Sequence variation in a nanobody modelled against a Trypanosoma A/B barrel protein

The target was a stress-response A/B barrel domain-containing protein from Trypanosoma, or possibly one domain of it, with this sequence: MSAKMCHVVMFALDATKFAANLPGSELQRHLKLLRETVPGLLEINMGPTGTDLFPGYVDCSGGFTHCLVSKHTDVKALQEYVAHPNHVTFAELLKASYSKPPIRVDFELKE

The binder was a nanobody (VHH) that began as: EVQLVESGGGLVQPGGSLRLSCAASGFTFSGYYMSWVRQAPGKGLEWIGEIWPGGRTDYNPSLKSLVTISRDNSKNTLYLQMNSLRAEDTATYYCTADPLGGPGYGGEFDYWGQGTTVTVSS

In silico complex, binder last:
């Protein structure tokens, strides 16, 4: 029985390209569409990296501007997510907005 | 289970052309960013370019005029057309696949082929 998977991606998105490719509420619309259509997708969230969350906070984001975290029922669900048409569309809009290549980490969740 | 198998390498004369193929299996080819990377003898990896699931191509600026990357999703096959070859193009050429794409980072491409060797020599 395969373990649940956590998928983490740190993006460096050019602000001008990102605003052009995913204007207004388009980011949240894509995330909602993925939650509604991708089998085995348990959670998906994406947001800007924190830069001033409290007095004395140090920005350690390394030039990455956004982080995506998703949780999948198993490795097969993660593989299907990668190739799902709605993910392909979303991923291409993000990739068109890169200022540098992303960093990705996948790991098993013990819950 | 996942395989990327390059073919079409060999000996070619300077100024010649060559088309490499990469046959993919064991994953949903149409959803992946596919790339070509090469390694000349005694040198590091050099990213050639990539093709997106939707067909957009991005190239290493220094190689852009010499190469064309294409894909046939119905045959799960990636192609590299190389023209006006010179001795410095002698290398092992690798096919790669990755869900996020990007310039050739080791470890960041999920799948690699074993390579096909191109030798440009008179």
């Amino acid at each position: 029985m395969s373990a649940k998977m956590c998928h983490v991606v740190m993006f460096a998105l050019d602000a001008t390209k990102f605003a052009a490719n995913l204007p207004g509420s388009e980011l949240q619309r894509h995330l909602k569409l993925l939650r509604e259509t991708v089998p085995g997708l348990l959670e998906i969230n994406m947001g800007p990296t924190g830069t001033d969350l409290f007095p004395g906070y140090v920005d350690c984001s390394g030039g990455f501007t956004h982080c995506l975290v998703s949780k999948h029922t198993d490795v097969k669900a993660l593989q299907e997510y990668v190739a799902h048409p709605n993910h392909v569309t979303f991923a291409e809009l993000l990739k068109a907005s890169y200022s540098k290549p992303p960093i990705r980490v996948d790991f098993e969740l013990k819950e | 289970e996942v395989q990327l198998v390059e073919s079409g390498g060999g000996l070619v004369q300077p100024g010649g052309s060559l088309r490499l193929s990469c046959a993919a299996s064991g994953f949903t080819f149409s959803g992946y960013y596919m790339s070509w990377v090469r390694q000349a003898p005694g040198k590091g990896l050099e990213w050639i370019g990539e093709i997106w699931p939707g067909g957009r191509t991005d190239y290493n600026p220094s190689l852009k005029s010499l190469v064309t990357i294409s894909r046939d999703n119905s045959k799960n096959t990636l192609y590299l057309q190389m023209n006006s070859l010179r001795a410095e193009d002698t290398a092992t050429y690798y096919c790669t696949a990755d869900p996020l794409g990007g310039p050739g980072y080791g470890g960041e491409f999920d799948y690699w082929g074993q390579g096909t060797t191109v030798t440009v020599s008179s």

The site on the target comprised a helical surface between Gln79 and Ala96, a loop from Tyr98 to Pro102, and the strand residues Val9 and Arg104. The nanobody's first two binding loops, CDR1 and CDR2, lay against the helical surface, while CDR3 also reached the loop and strands. Salt bridges joined binder Glu50 to target Lys95 and binder Asp110 to target Arg104. Residues were numbered sequentially along each chain, without an antibody scheme.

All structures and outcomes were predicted by computation, and none came from an experiment. Each mutant was made from, and compared with, the best design at that point, termed the parent.

1. Gly54Asn, in CDR2, gave a poorer predicted binder. The glycine backbone had formed a hydrogen bond with target Glu92, whereas the mutant could not be placed reliably on the target. A polar amide may have been ill suited to this spot, but no dependable contacts were available to show why.

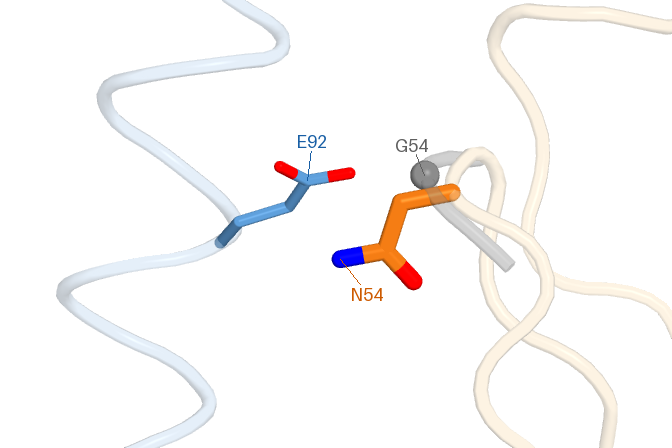
Gly54Asn beside target Glu92, with the old residue in gray, the new side chain in orange and the target in blue. These views use one predicted model apiece and draw its polar contacts as dashes; the description keeps to bonds found in a majority of the models.

2. With Tyr33Phe in CDR1, the nanobody was a far better predicted binder and became the new parent. Tyrosine had rested against target Lys95, while phenylalanine also reached Ala91 and Glu92. Binder Pro53 gained contact with target Glu92, although binder Tyr105 left target Pro101. Removing the hydroxyl probably let the ring settle against the helix without the cost of burying a polar group.

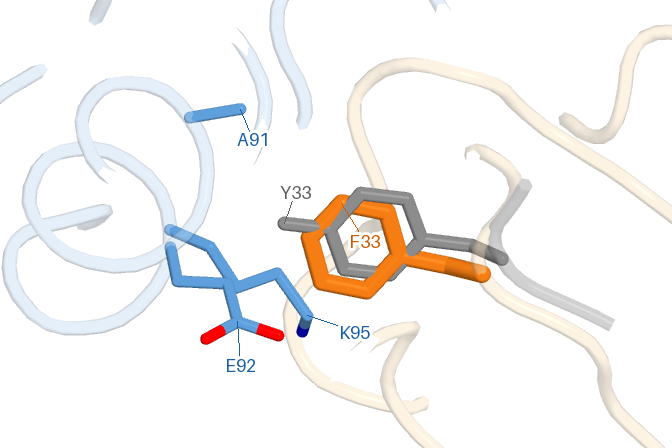
Tyr33Phe with target Ala91, Glu92 and Lys95.

3. The CDR3 mutant Leu100Lys was a far poorer predicted binder. Leucine had nestled among target Val9, Pro102 and Arg104, with its backbone hydrogen-bonded to Tyr98. The mutant had no trustworthy binding arrangement, plausibly because it brought a positive charge close to that arginine.

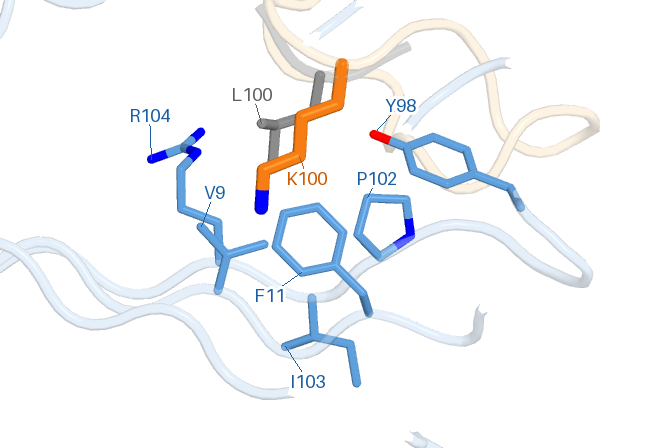
Leu100Lys laid onto the parent's pose, among target residues including Val9, Tyr98, Pro102 and Arg104.

4. Leu100Gln made a poorer predicted binder. Glutamine kept the contacts with target Val9 and Pro102 and the backbone bond to Tyr98, and it hydrogen-bonded to Arg104. The new bond apparently did not repay the cost of drawing an amide out of water into partly nonpolar surroundings.

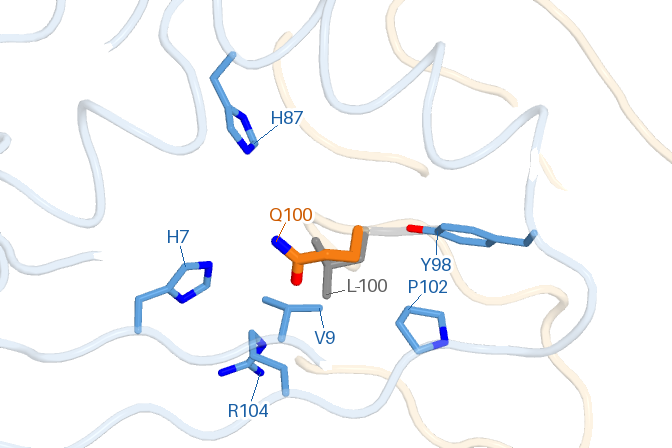
Leu100Gln and its target neighbours, including Val9, Tyr98, Pro102 and Arg104.

5. A poorer predicted binder resulted from Asp110Phe in CDR3. The aspartate's salt bridge to target Arg104 disappeared, and phenylalanine found no lasting partner. Binder Asp98 took over the bridge and binder Phe109 met target Leu78 and Gln79, but these gains seemed insufficient to replace the original pairing.

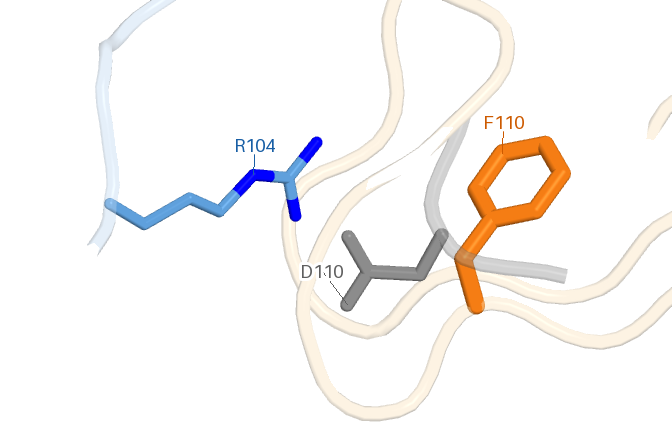
Asp110Phe with target Arg104.

6. Pro53Leu, in CDR2, left the nanobody a poorer predicted binder. Like proline, leucine touched target Val88 and Glu92, and it added a backbone hydrogen bond to the latter. Binder Phe33, however, lost target Ala91. Proline's rigid ring may have helped to hold this part of the interface in shape.

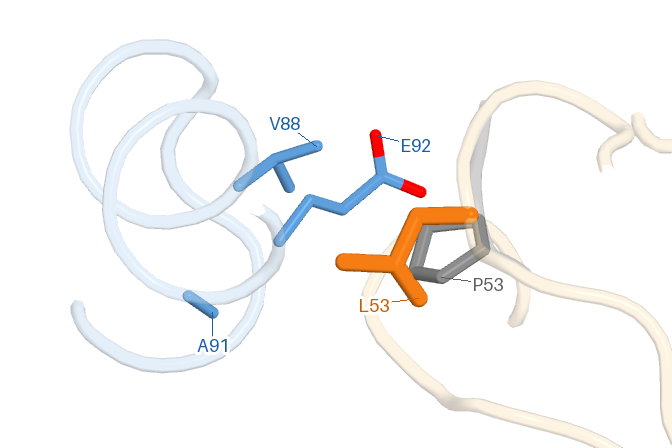
Pro53Leu with target Val88, Ala91 and Glu92.

7. The mutant carrying Gly102Ile in CDR3 was a poorer predicted binder. A backbone hydrogen bond to target Lys95 gave way to nonpolar contacts with target Pro101 and Pro102. The branched side chain probably restricted the loop and drew its backbone away from that bond.

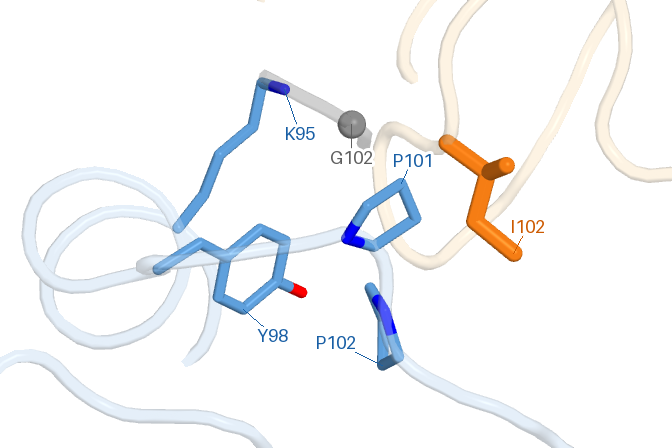
Gly102Ile with target Lys95, Tyr98, Pro101 and Pro102.

8. Gly54Leu produced a better predicted binder and was carried forward with Tyr33Phe. The backbone hydrogen bond to target Glu92 survived, and the new side chain lay against target Val88 and Glu92. Since asparagine had fared worse than glycine here, the benefit likely came from nonpolar contact with the valine and the glutamate's carbon chain, rather than from size alone.

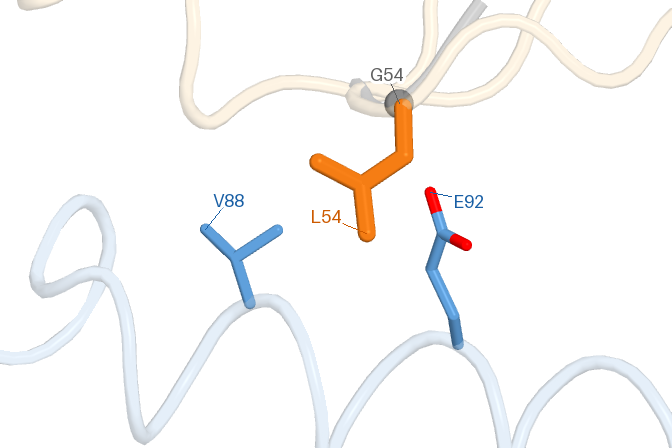
Gly54Leu with target Val88 and Glu92.

9. Trp52Met, in CDR2, yielded a much poorer predicted binder. Tryptophan had spanned target Glu92, Lys95 and Ala96, of which methionine retained only Glu92. Binder Pro99 also parted from target Val82. A slender, flexible chain presumably could not cover the helix as the broad indole ring had.

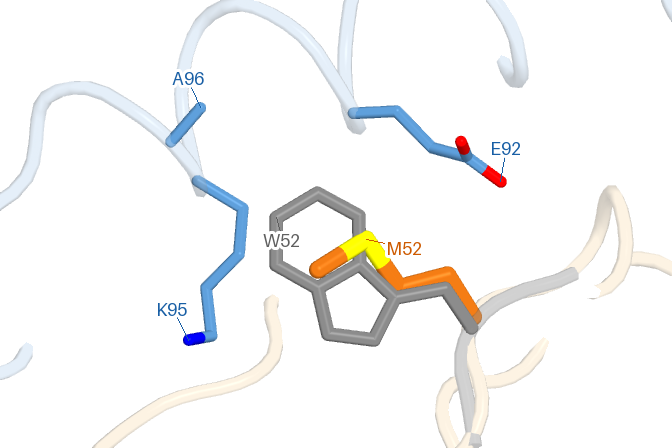
Trp52Met with target Glu92, Lys95 and Ala96.

10. In CDR1, Gly31Leu gave a far poorer predicted binder. Glycine had only grazed target Val82, Ala83 and Val88. Leucine pressed against the last two, but the nanobody shifted, and binder Thr28, Tyr32 and Phe33 lost target Ala83, Val82 and Ala91, respectively. There seemed to be too little room for a bulky residue.

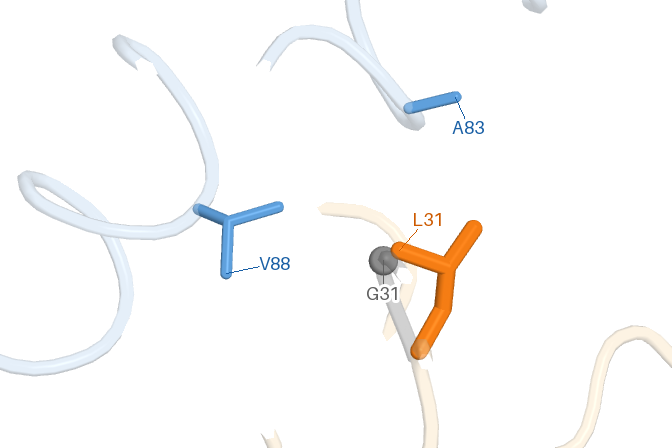
Gly31Leu with target Ala83 and Val88.

11. The Trp52Tyr mutant was a poorer predicted binder than the parent. Tyrosine preserved the contacts with target Glu92 and Lys95 but missed Ala96. The setback was milder than with methionine, suggesting that a single aromatic ring supplied part of the surface provided by tryptophan.

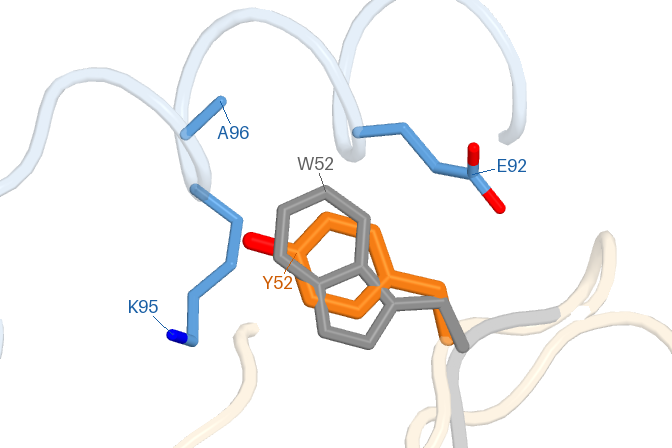
Trp52Tyr with target Glu92, Lys95 and Ala96.

12. Phe33Met led to a far poorer predicted binder. Whereas the phenyl ring had lain across target Ala91, Glu92 and Lys95, the mutant could not be positioned with any certainty. Hydrophobicity alone was apparently insufficient, and a flat, rigid shape may have mattered too.

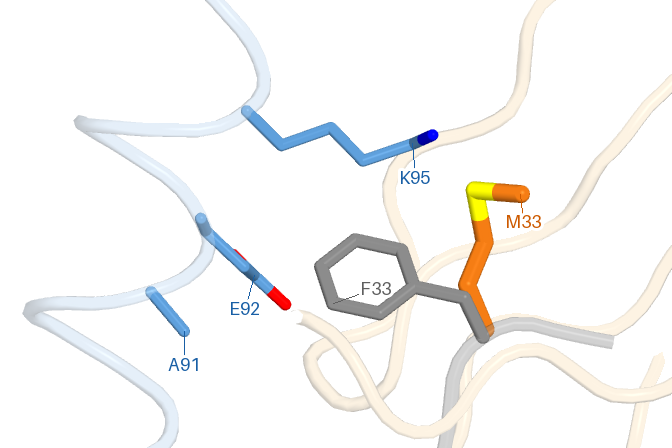
Phe33Met with target Ala91, Glu92 and Lys95.

13. Pro103Gly, in CDR3, made a far better predicted binder, which became the parent. Proline had touched target Pro101, while glycine made no persistent contact. Instead, binder Tyr105 settled against target Tyr98 and Pro101, and binder Thr28 hydrogen-bonded to the backbone of target Gln79. Binder Phe33 and Pro99 lost target Ala91 and Val82, respectively. The gain was probably indirect, with a freer backbone allowing other residues to fit more closely.

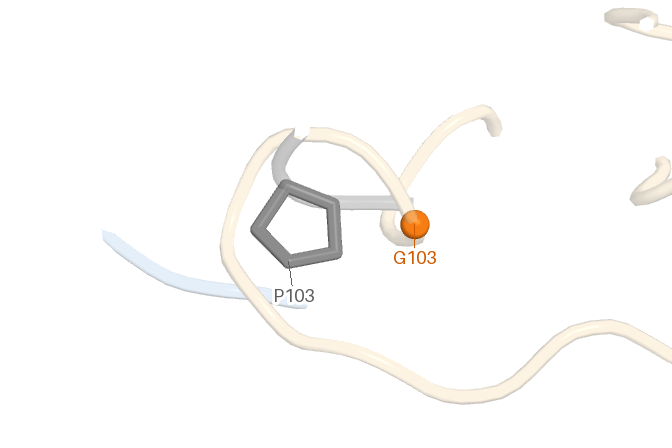
Pro103Gly, with the earlier binder laid onto the mutant's pose and no target residue near enough to be drawn.

14. With Phe33Asp, the design was a much poorer predicted binder. Aspartate formed a salt bridge with target Lys95 in place of the ring's contacts with Glu92 and Lys95. Binder Thr28 and Gly101 lost their hydrogen bonds to target Gln79 and Lys95, and binder Leu100 left target Pro102. Complementary charge appeared to be no substitute for aromatic packing.

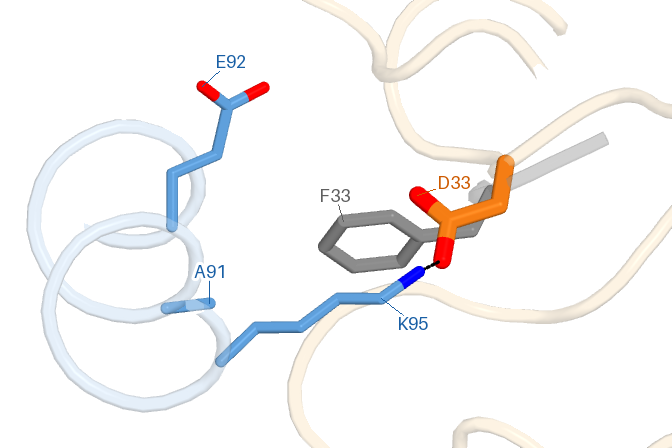
Phe33Asp with target Ala91, Glu92 and Lys95.

15. A far poorer predicted binder came from Gly101Arg in CDR3. Arginine leaned on target Pro102 but lacked glycine's backbone hydrogen bond to target Lys95. Binder Tyr105 separated from target Tyr98 and Pro101, and binder Thr28 lost its bond to target Gln79. The long side chain likely disturbed the seating of the loop.

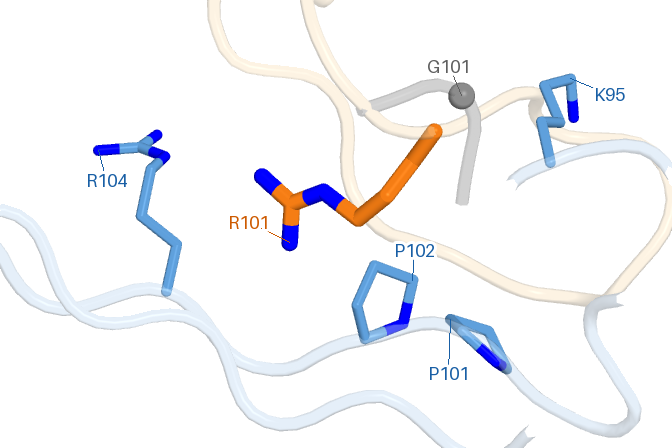
Gly101Arg with target Lys95, Pro101, Pro102 and Arg104.

16. Gly101Ala also gave a far poorer predicted binder. Alanine kept the backbone bond to target Lys95 and added contact with that residue. Binder Phe33 regained target Ala91, while binder Thr28 lost its bond to target Gln79. These modest changes did not explain so large a decline, although the loop may have needed a backbone conformation favored by glycine.

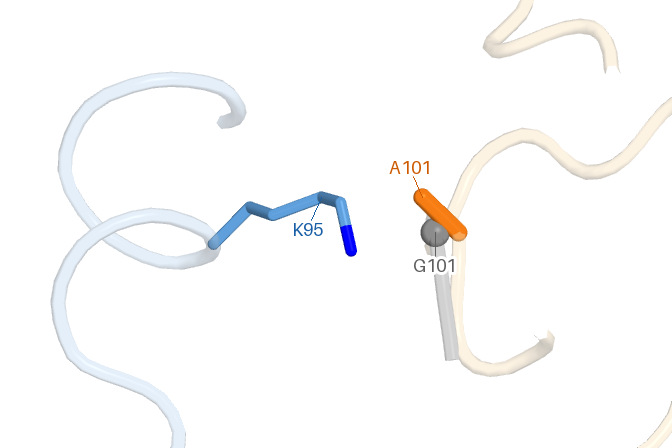
Gly101Ala with target Lys95.

17. The Leu100Thr mutant was about as good a predicted binder as the parent, which was retained. Threonine kept the backbone bond to target Tyr98 and the contact with Pro102, but no longer reached Val9 or Arg104. Those contacts thus seemed dispensable, and lysine and glutamine had more probably suffered from extending a charged or polar group farther into the site.

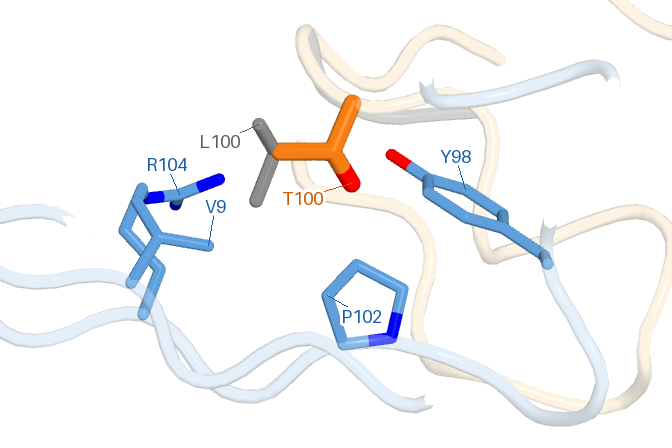
Leu100Thr with target Val9, Tyr98, Pro102 and Arg104.

18. Trp52Arg produced a far poorer predicted binder. Tryptophan had covered target Glu92, Lys95 and Ala96, but no reliable complex emerged with arginine. Loss of the aromatic surface, perhaps compounded by positive charge near target Lys95, was a plausible cause.

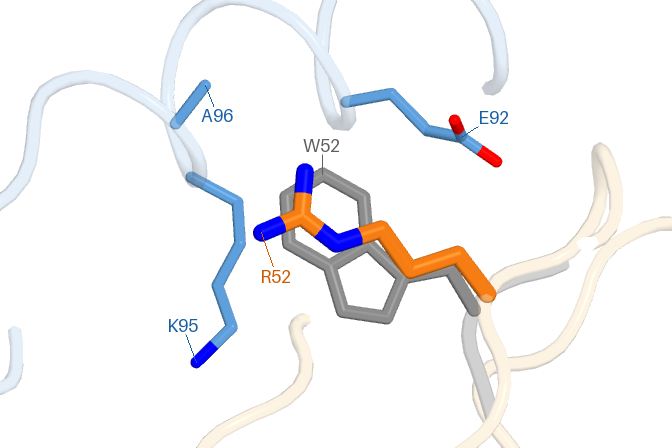
Trp52Arg with target Glu92, Lys95 and Ala96.

The best design combined Tyr33Phe, Gly54Leu and Pro103Gly. It was a far better predicted binder than the starting nanobody, and its interface was modelled with confidence. Its sequence was: EVQLVESGGGLVQPGGSLRLSCAASGFTFSGYFMSWVRQAPGKGLEWIGEIWPLGRTDYNPSLKSLVTISRDNSKNTLYLQMNSLRAEDTATYYCTADPLGGGGYGGEFDYWGQGTTVTVSS

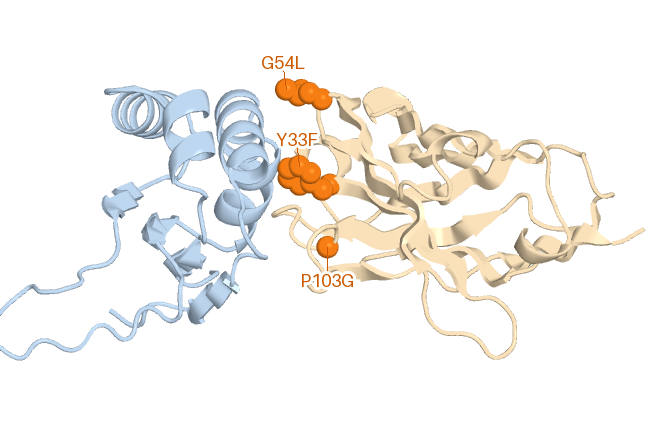
The whole final complex, with the target in pale blue, the binder in pale orange and the Tyr33Phe, Gly54Leu and Pro103Gly positions as orange spheres.

Overall, the predictions favored aromatic and nonpolar cover for the target helix from Val88 to Ala96, supplied by binder Phe33, Trp52, Pro53 and Leu54. Acidic residues at binder positions 50 and 110 paired with target Lys95 and Arg104, although only position 110 was varied. Binder Thr28 and Tyr32, both unvaried, engaged target Gln79, Val82 and Ala83. In CDR3, the predictions favored leucine or threonine at position 100 and glycines at 101 to 103, with binder Tyr105 resting on the target loop. They disfavored bulk at binder position 31, long polar or charged side chains at 100, an amide at 54, and every tested alternative to phenylalanine at 33 or tryptophan at 52.